# Mutating a nanobody against a methionine-rich site on a bacterial ester cyclase

A surface rich in methionine poses an awkward problem for a binder. Its side chains offer plenty of nonpolar area to bury, but they are flexible and give little directional guidance, and any polar groups among them need partners once water is displaced. The target here, a bacterial ester cyclase, presented such a surface to a nanobody (VHH) of 116 residues.

Target sequence: MTNSEVSDQILKDFNSANWDGWKSAIADNAKMEDMATGQVAEGADACLAYAQQWKSMYPDMIGTLNNRIESGNTLVEECTWVGTNTGEIPMPDGSKIPATGKSVTVNNVLIFTFENGKMTSFKNYLDMMSMMGQLGLAG

Starting nanobody sequence: QLQLVESGGGLVQAGGSMRLSCAASGTFPIFFMGWHRQAPGKQRELVAKIYGGGTSYDDSVKGRFTISRDNTKNTVYLQMNSLKVEDTAVYYCAALTLRPYLYLYWGQGTQVTVSS

In silico complex, binder last:
Amino acid sequence: MTNSEVSDQILKDFNSANWDGWKSAIADNAKMEDMATGQVAEGADACLAYAQQWKSMYPDMIGTLNNRIESGNTLVEECTWVGTNTGEIPMPDGSKIPATGKSVTVNNVLIFTFENGKMTSFKNYLDMMSMMGQLGLAG
Amino acid sequence: QLQLVESGGGLVQAGGSMRLSCAASGTFPIFFMGWHRQAPGKQRELVAKIYGGGTSYDDSVKGRFTISRDNTKNTVYLQMNSLKVEDTAVYYCAALTLRPYLYLYWGQGTQVTVSS
């Protein structure tokens, strides 16, 4: 499978919550970085937990690929994500906000690096200002 | 830079009232503001917070404490009524902002002492 085909499968598996399939595309030592929250996940189990955290907040969340740029072993992907916040939202102060019931449509840029047909790194540049505004949490 | 300036603490008798203030200054968006407290020998705990979608309170202060926001923005108040000796703590103002990712700013704290 090409890196683009592996990335397509990662998105499909996230959208369907197929976590066994999702994790099979992730290198054992993979690293994921959330560039909006500063969260870092090291290792395949932590990367899986990061992906599952989004589905816990937005069980119906679906991502759509809008554009892909490939250079060597690196993919840059522009995506749109749609979901309804029906799960609790963990906050940096250690508290949780009850589900807002609000639907969001947010864009991000994902930067992937691949080795031997598996993802080894992932950076998520999410439009957090837009997300917080749509959730009714921006002041 | 975001700066938080707290005021209003001091000594009060049990059953009394006190109002804390926190003014935020800076150019960054503020997603929420709130109050935490830390009693001697205990961990810092959330007391109350206010955000665009509502308010949240710790169970121990519900019905006694009220968080509110000045309509001119970036100033929050904590009205503390029916104070108990157990409310004695350093009270910290907190603000959640984006720089370049989510970041929680803290004030210096103000002592509230409730005497019997």
């Amino acid at each position: 499978m090409t890196n683009s085909e592996v990335s397509d499968q990662i998105l499909k598996d996230f959208n369907s919550a197929n976590w066994d399939g999702w994790k099979s595309a992730i290198a054992d030592n993979a690293k994921m970085e959330d560039m909006a929250t500063g969260q870092v996940a090291e290792g395949a189990d932590a990367c899986l937990a990061y992906a599952q955290q989004w589905k816990s907040m937005y069980p119906d969340m679906i991502g759509t690929l809008n554009n892909r740029i490939e250079s060597g072993n690196t993919l840059v992907e522009e995506c749109t994500w749609v979901g309804t916040n029906t799960g609790e939202i963990p906050m940096p102060d250690g508290s949780k906000i009850p589900a807002t019931g609000k639907s969001v449509t947010v864009n991000n840029v994902l930067i992937f690096t691949f080795e031997n047909g598996k993802m080894t790194s992932f950076k998520n540049y999410l439009d957090m200002m837009s997300m917080m505004g749509q959730l009714g949490l921006a002041g | 830079q975001l700066q938080l300036v707290e005021s209003g603490g001091g000594l009060v008798q049990a059953g009394g009232s006190m109002r804390l203030s926190c003014a935020a200054s800076g150019t960054f968006p503020i997603f929420f503001m709130g109050w935490h407290r830390q009693a001697p020998g205990k961990q810092r705990e959330l007391v109350a917070k206010i955000y665009g979608g509502g308010t949240s309170y710790d169970d121990s202060v519900k019905g006694r404490f009220t968080i509110s926001r000045d309509n001119t923005k970036n100033t929050v108040y904590l009205q503390m009524n029916s104070l108990k000796v157990e409310d004695t703590a350093v009270y910290y103002c907190a603000a959640l902002t984006l720089r370049p990712y989510l970041y929680l700013y803290w004030g210096q704290g103000t002592q509230v002492t409730v005497s019997s």

Residues are numbered sequentially along each chain, not by an antibody convention. On the target, the site included helical M128, M129 and M132, the loop residues G136 to A138, and stretches from M35 to G38 and from M91 to P98.

Every structure described here, and every gain, loss or neutral effect, was a computational estimate rather than a measurement. Each trial was made on, and compared with, the best design so far, called the reference. The first reference was the starting nanobody, which could not be placed on the target with confidence.

## Trial 1: F32Y

F32Y in CDR1 was predicted to be tolerated, leaving the design about level with the reference. The mutation added a hydroxyl while preserving the aromatic ring. Neither version had a reliable binding pose, so no contacts could be assigned to either ring. The reference stayed as it was.

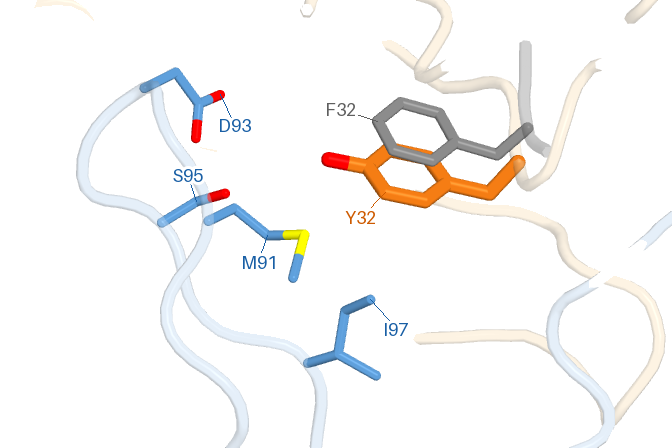
F32Y is shown with the old side chain in gray, the new one in orange, and target residues M91, D93, S95 and I97 in blue. Throughout, dashed lines are the polar contacts of just the one model drawn; only those that persist from model to model count as bonds in the text.

## Trial 2: G53L/Y101W

The pair G53L/Y101W was predicted to be damaging. It replaced a flexible CDR2 glycine with leucine and enlarged an aromatic side chain in CDR3. With no trustworthy placement before or after, contacts could not explain the decline, and neither mutation could be singled out. Both were dropped.

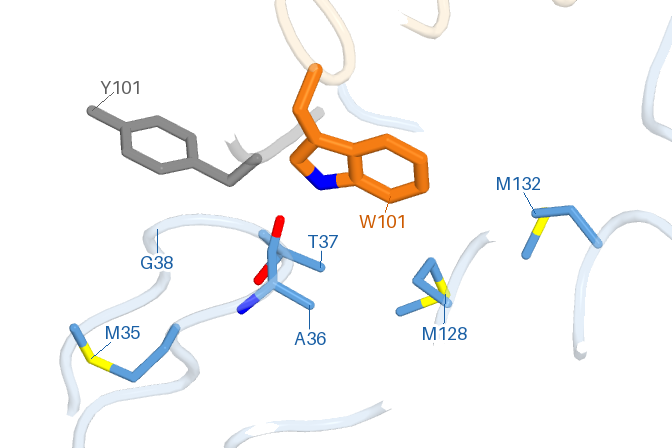
Y101W is shown with target residues M35 to G38, M128 and M132.

## Trial 3: L104W

For L104W in CDR3, the predicted effect was damaging. Tryptophan kept the position hydrophobic but brought a much larger, rigid ring. That bulk may have been hard to accommodate, although the pose remained too uncertain to show it. Leucine was retained.

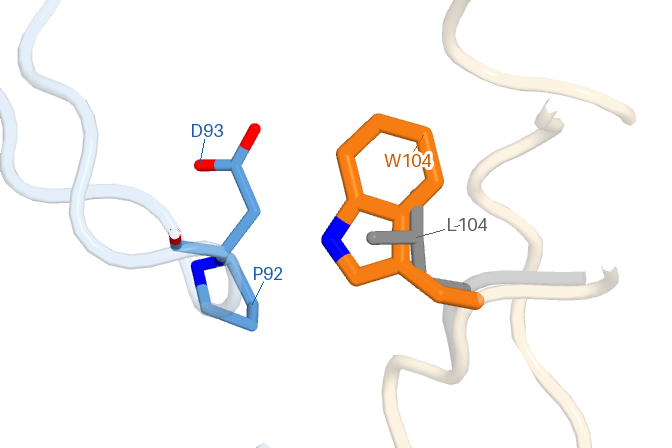
L104W appears with target residues P92 and D93.

## Trial 4: F31K/Y101W

Combining F31K in CDR1 with Y101W in CDR3 was predicted to be damaging. Lysine put a flexible, charged chain in place of a nonpolar ring, and the nanobody still lacked a settled position. Y101W had now appeared in two unfavorable pairs, but never alone, so its own effect was unknown. The reference was unchanged.

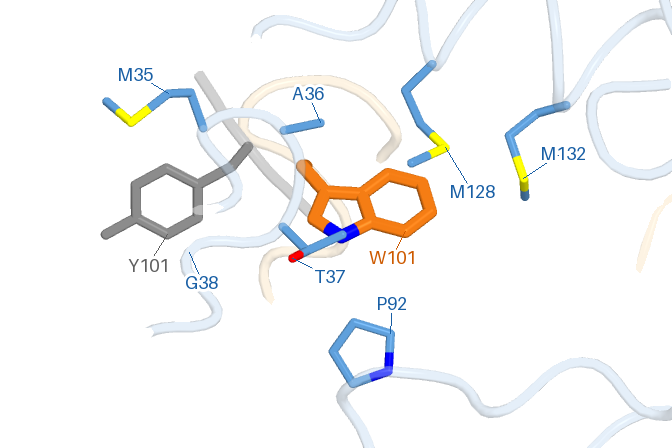
Y101W is drawn with target residues M35 to G38, P92, M128 and M132.

## Trial 5: F31L/Y101G

F31L/Y101G was predicted to be damaging as well. These mutations removed aromatic rings from CDR1 and CDR3, leaving a smaller hydrophobe and a glycine. Lost nonpolar area or a looser loop could have contributed, but there were no dependable contacts to support either idea. Neither mutation was kept.

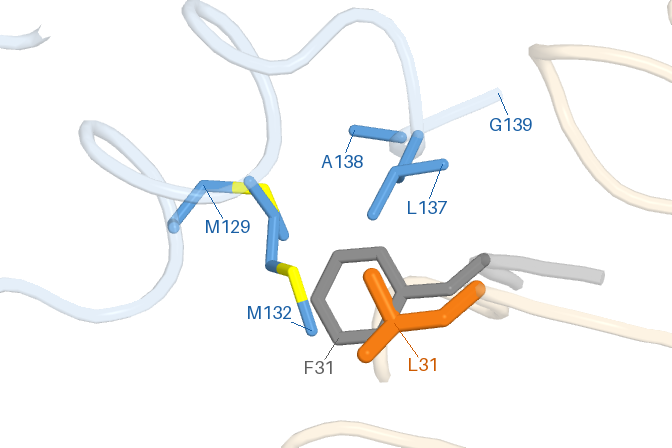
F31L is shown with target residues M129, M132, L137, A138 and G139.

## Trial 6: F32N/G53A

Together, F32N in CDR1 and G53A in CDR2 were predicted to be damaging. Position 32 became smaller and polar, while position 53 gained a methyl group and lost some backbone freedom. The binding geometry stayed unresolved, as did the cause of the decline, and the starting nanobody remained the reference.

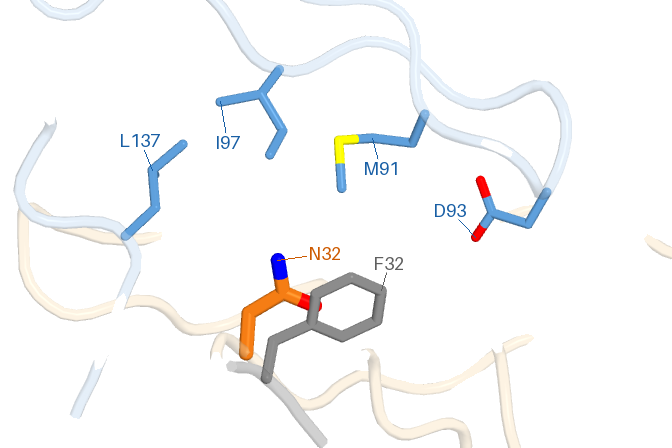
F32N appears with target residues M91, D93, I97 and L137.

## Trial 7: F32V

F32V in CDR1 was predicted to be advantageous. Where the phenylalanine version had no reliable placement, the new model settled on the site, with V32 resting against target M91.

Valine is compact and nonpolar, a reasonable partner for methionine. One inference was that an aromatic ring at this position had been too large for the surfaces to meet well. Asparagine was also small, but it was polar and had been tested only alongside another mutation. F32V entered the reference.

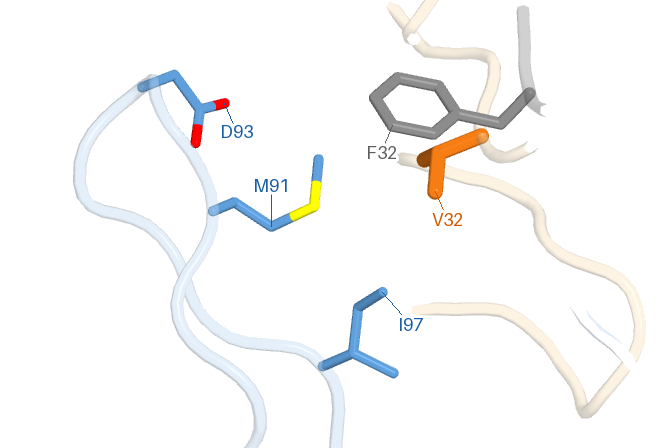
F32V is shown with target residues M91, D93 and I97.

## Trial 8: S56D/L104M

The combination S56D/L104M was predicted to be advantageous. In CDR2, S56 had only grazed target P98, and D56 made similarly faint contact with target K96 and P98. In CDR3, M104 lay against target D93, as leucine had.

The aspartate may have offered some attraction to the nearby lysine, and the unbranched methionine may have adapted better to the target loop. Their contributions could not be separated, and both were carried forward.

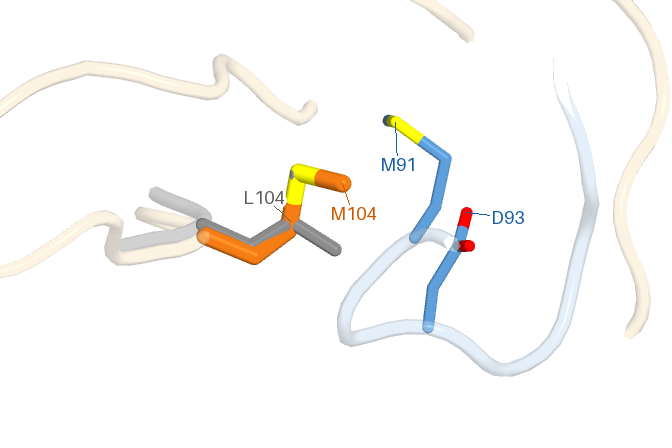
L104M is drawn with target residues M91 and D93.

## Trial 9: F31Q

F31Q in CDR1 was predicted to be strongly damaging. In the reference, F31 nestled among target M129, M132, L137 and A138. With glutamine there, the model no longer gave a credible pose.

A polar amide was probably a poor substitute for a broad ring on this hydrophobic patch. The earlier pairs containing F31K and F31L agreed with that reading, though only this trial isolated the position. F31 stayed.

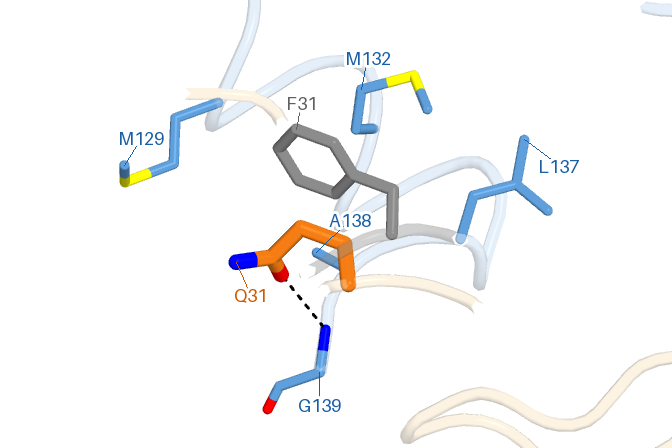
F31Q appears with target residues M129, M132, L137, A138 and G139.

## Trial 10: Y103R

The CDR3 mutation Y103R was predicted to be advantageous. Tyrosine had made no consistent contact with the target, and arginine only brushed target P92. However, the neighboring binder residue M104 gained packing against target M91. The benefit may therefore have been indirect, arising from an adjustment of the loop. This design became the reference.

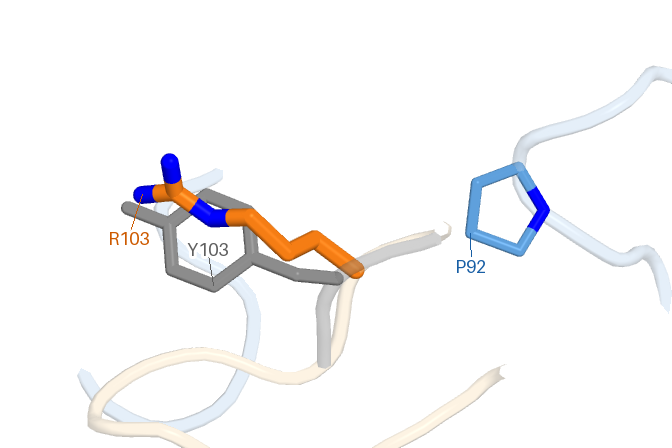
Y103R is shown with target residue P92.

## Trial 11: T97A/Y101R

T97A/Y101R, both in CDR3, was predicted to be advantageous. Binder position 97 had no lasting target contact as either threonine or alanine. Y101 had lain along target M35, A36, T37 and G38, and R101 kept all of these except M35.

Arginine can pack through its aliphatic stem while leaving its charge in water, which may have suited this stretch. Still, the contacts did not explain the gain or show which mutation produced it. Both joined the reference.

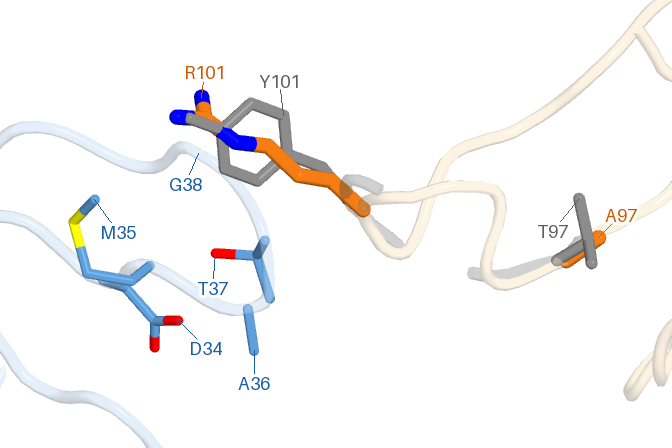
T97A/Y101R is drawn with target residues D34, M35, A36, T37 and G38.

## Trial 12: V32Y

V32Y in CDR1 was predicted to be severely damaging. Tyrosine preserved the contact with target M91 and added a hydrogen bond to target D93. Elsewhere, though, binder K49 and M104 both lost their packing against M91.

The larger ring probably disturbed its neighbors, at a cost the hydrogen bond could not repay. Tyrosine had been tolerated in trial 1, but there it replaced an equally aromatic, similarly bulky residue. Valine was retained.

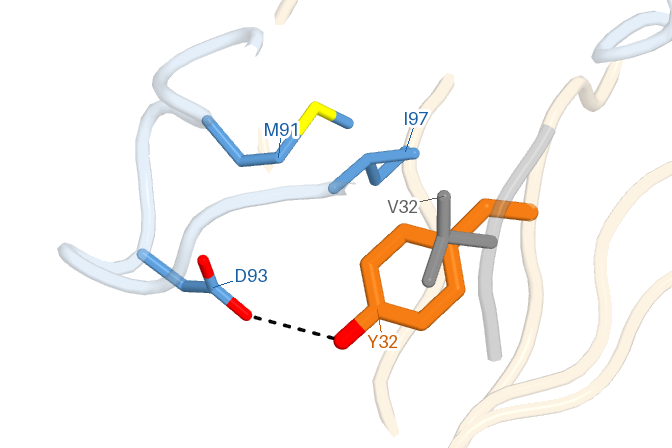
V32Y appears with target residues M91, D93 and I97.

## Trial 13: M104E

For M104E in CDR3, the predicted effect was strongly damaging. Methionine had covered target M91, P92 and D93. Glutamate kept P92 and D93 and formed a hydrogen bond to the D93 backbone, but it lost M91 and brought its negative charge close to that of D93. Binder K49 also lost its packing against M91, while binder L102 gained contact with target T37.

Charge repulsion and poorer hydrophobic packing plausibly outweighed the additions. M104 stayed in the reference.

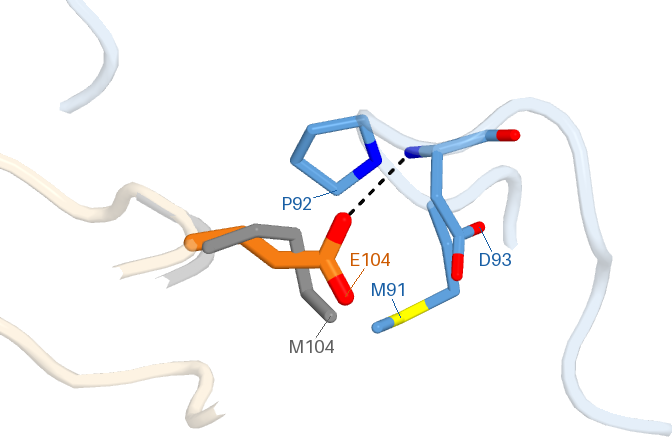
M104E is shown with target residues M91, P92 and D93.

## Trial 14: L96V

L96V in CDR3 was predicted to be highly damaging. Valine touched target M91 and P92, just as leucine had. The losses lay elsewhere: binder V32 and K49 no longer packed against target M91, nor framework H36 against target D93.

A shorter side chain, branched closer to the backbone, may have changed how this whole target segment was seated. Inspecting only the mutated residue would have missed those losses. Leucine was kept.

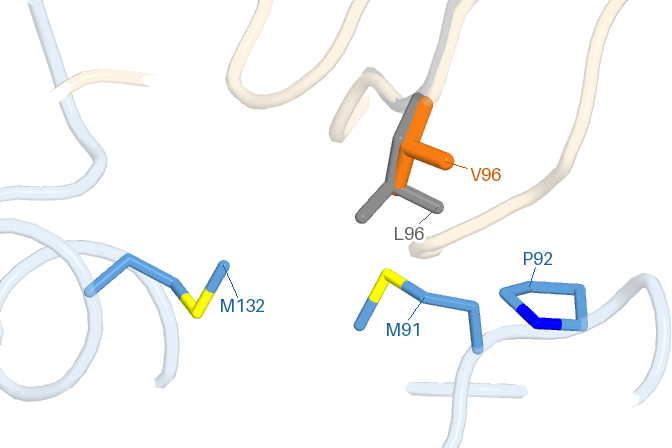
L96V is drawn with target residues M91, P92 and M132.

## Trial 15: L102V

The CDR3 mutation L102V was predicted to be damaging. Both residues made a main-chain hydrogen bond with the backbone of target A36 and rested against target M128, so the contacts offered no clear explanation. Leucine's longer reach may have given a closer fit. The mutation was not adopted.

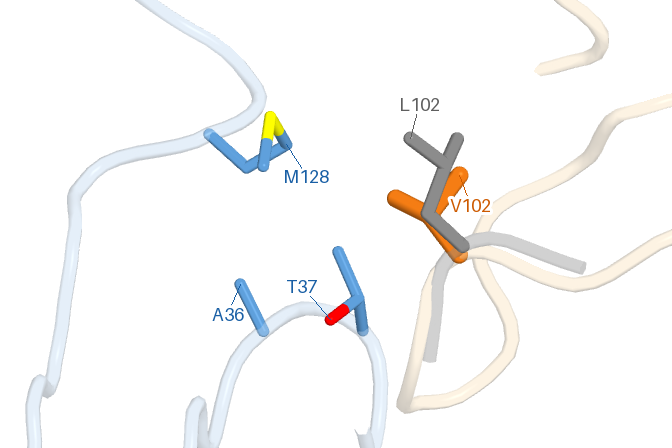
L102V appears with target residues A36, T37 and M128.

## The resulting design: F32V/S56D/T97A/Y101R/Y103R/L104M

The best design was the reference established in trial 11. It was predicted to be far better than the starting nanobody, and its interface was modelled with confidence.

Final nanobody sequence: QLQLVESGGGLVQAGGSMRLSCAASGTFPIFVMGWHRQAPGKQRELVAKIYGGGTDYDDSVKGRFTISRDNTKNTVYLQMNSLKVEDTAVYYCAALALRPRLRMYWGQGTQVTVSS

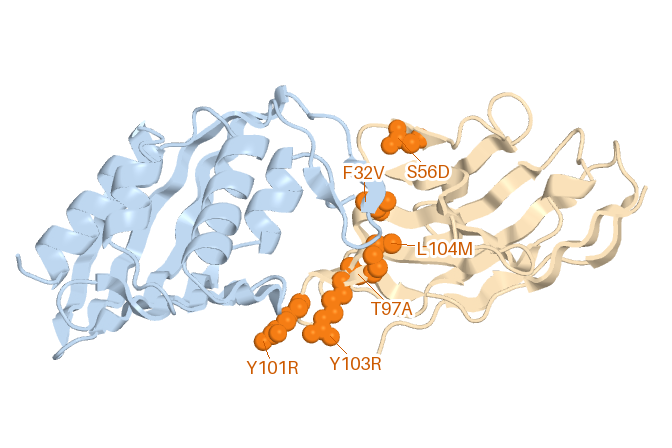
The whole final complex is shown with the target in pale blue, the binder in pale orange, and side chains that differ from the start as orange spheres.

## What this target wants from a binder

The predictions favored close, largely nonpolar packing around target M91, supplied by binder V32, K49, L96 and M104. Position 32 did best with a compact hydrophobe and position 96 with leucine, while flexible, uncharged methionine suited position 104. Polar contacts bordered this cluster, with hydrogen bonds from binder H36 to target D93 and from binder K49 to target S95 and the backbone of K96.

Against the target's helical methionines and adjoining loop, the models favored an aromatic ring at binder position 31. Binder P29, Y51 and L98 added packing there but were never varied. Leucine was preferred over valine at binder position 102, which met target M128 and paired with the backbone of target A36. Charged residues were accommodated at binder positions 56, 101 and 103, although only Y103R was tested alone.

The predictions argued against an aromatic ring at position 32, a polar residue at 31, tryptophan or a negative charge at 104, and shortening L96 or L102 to valine. They favored preserving the packing around target M91 over gaining a hydrogen bond at its expense.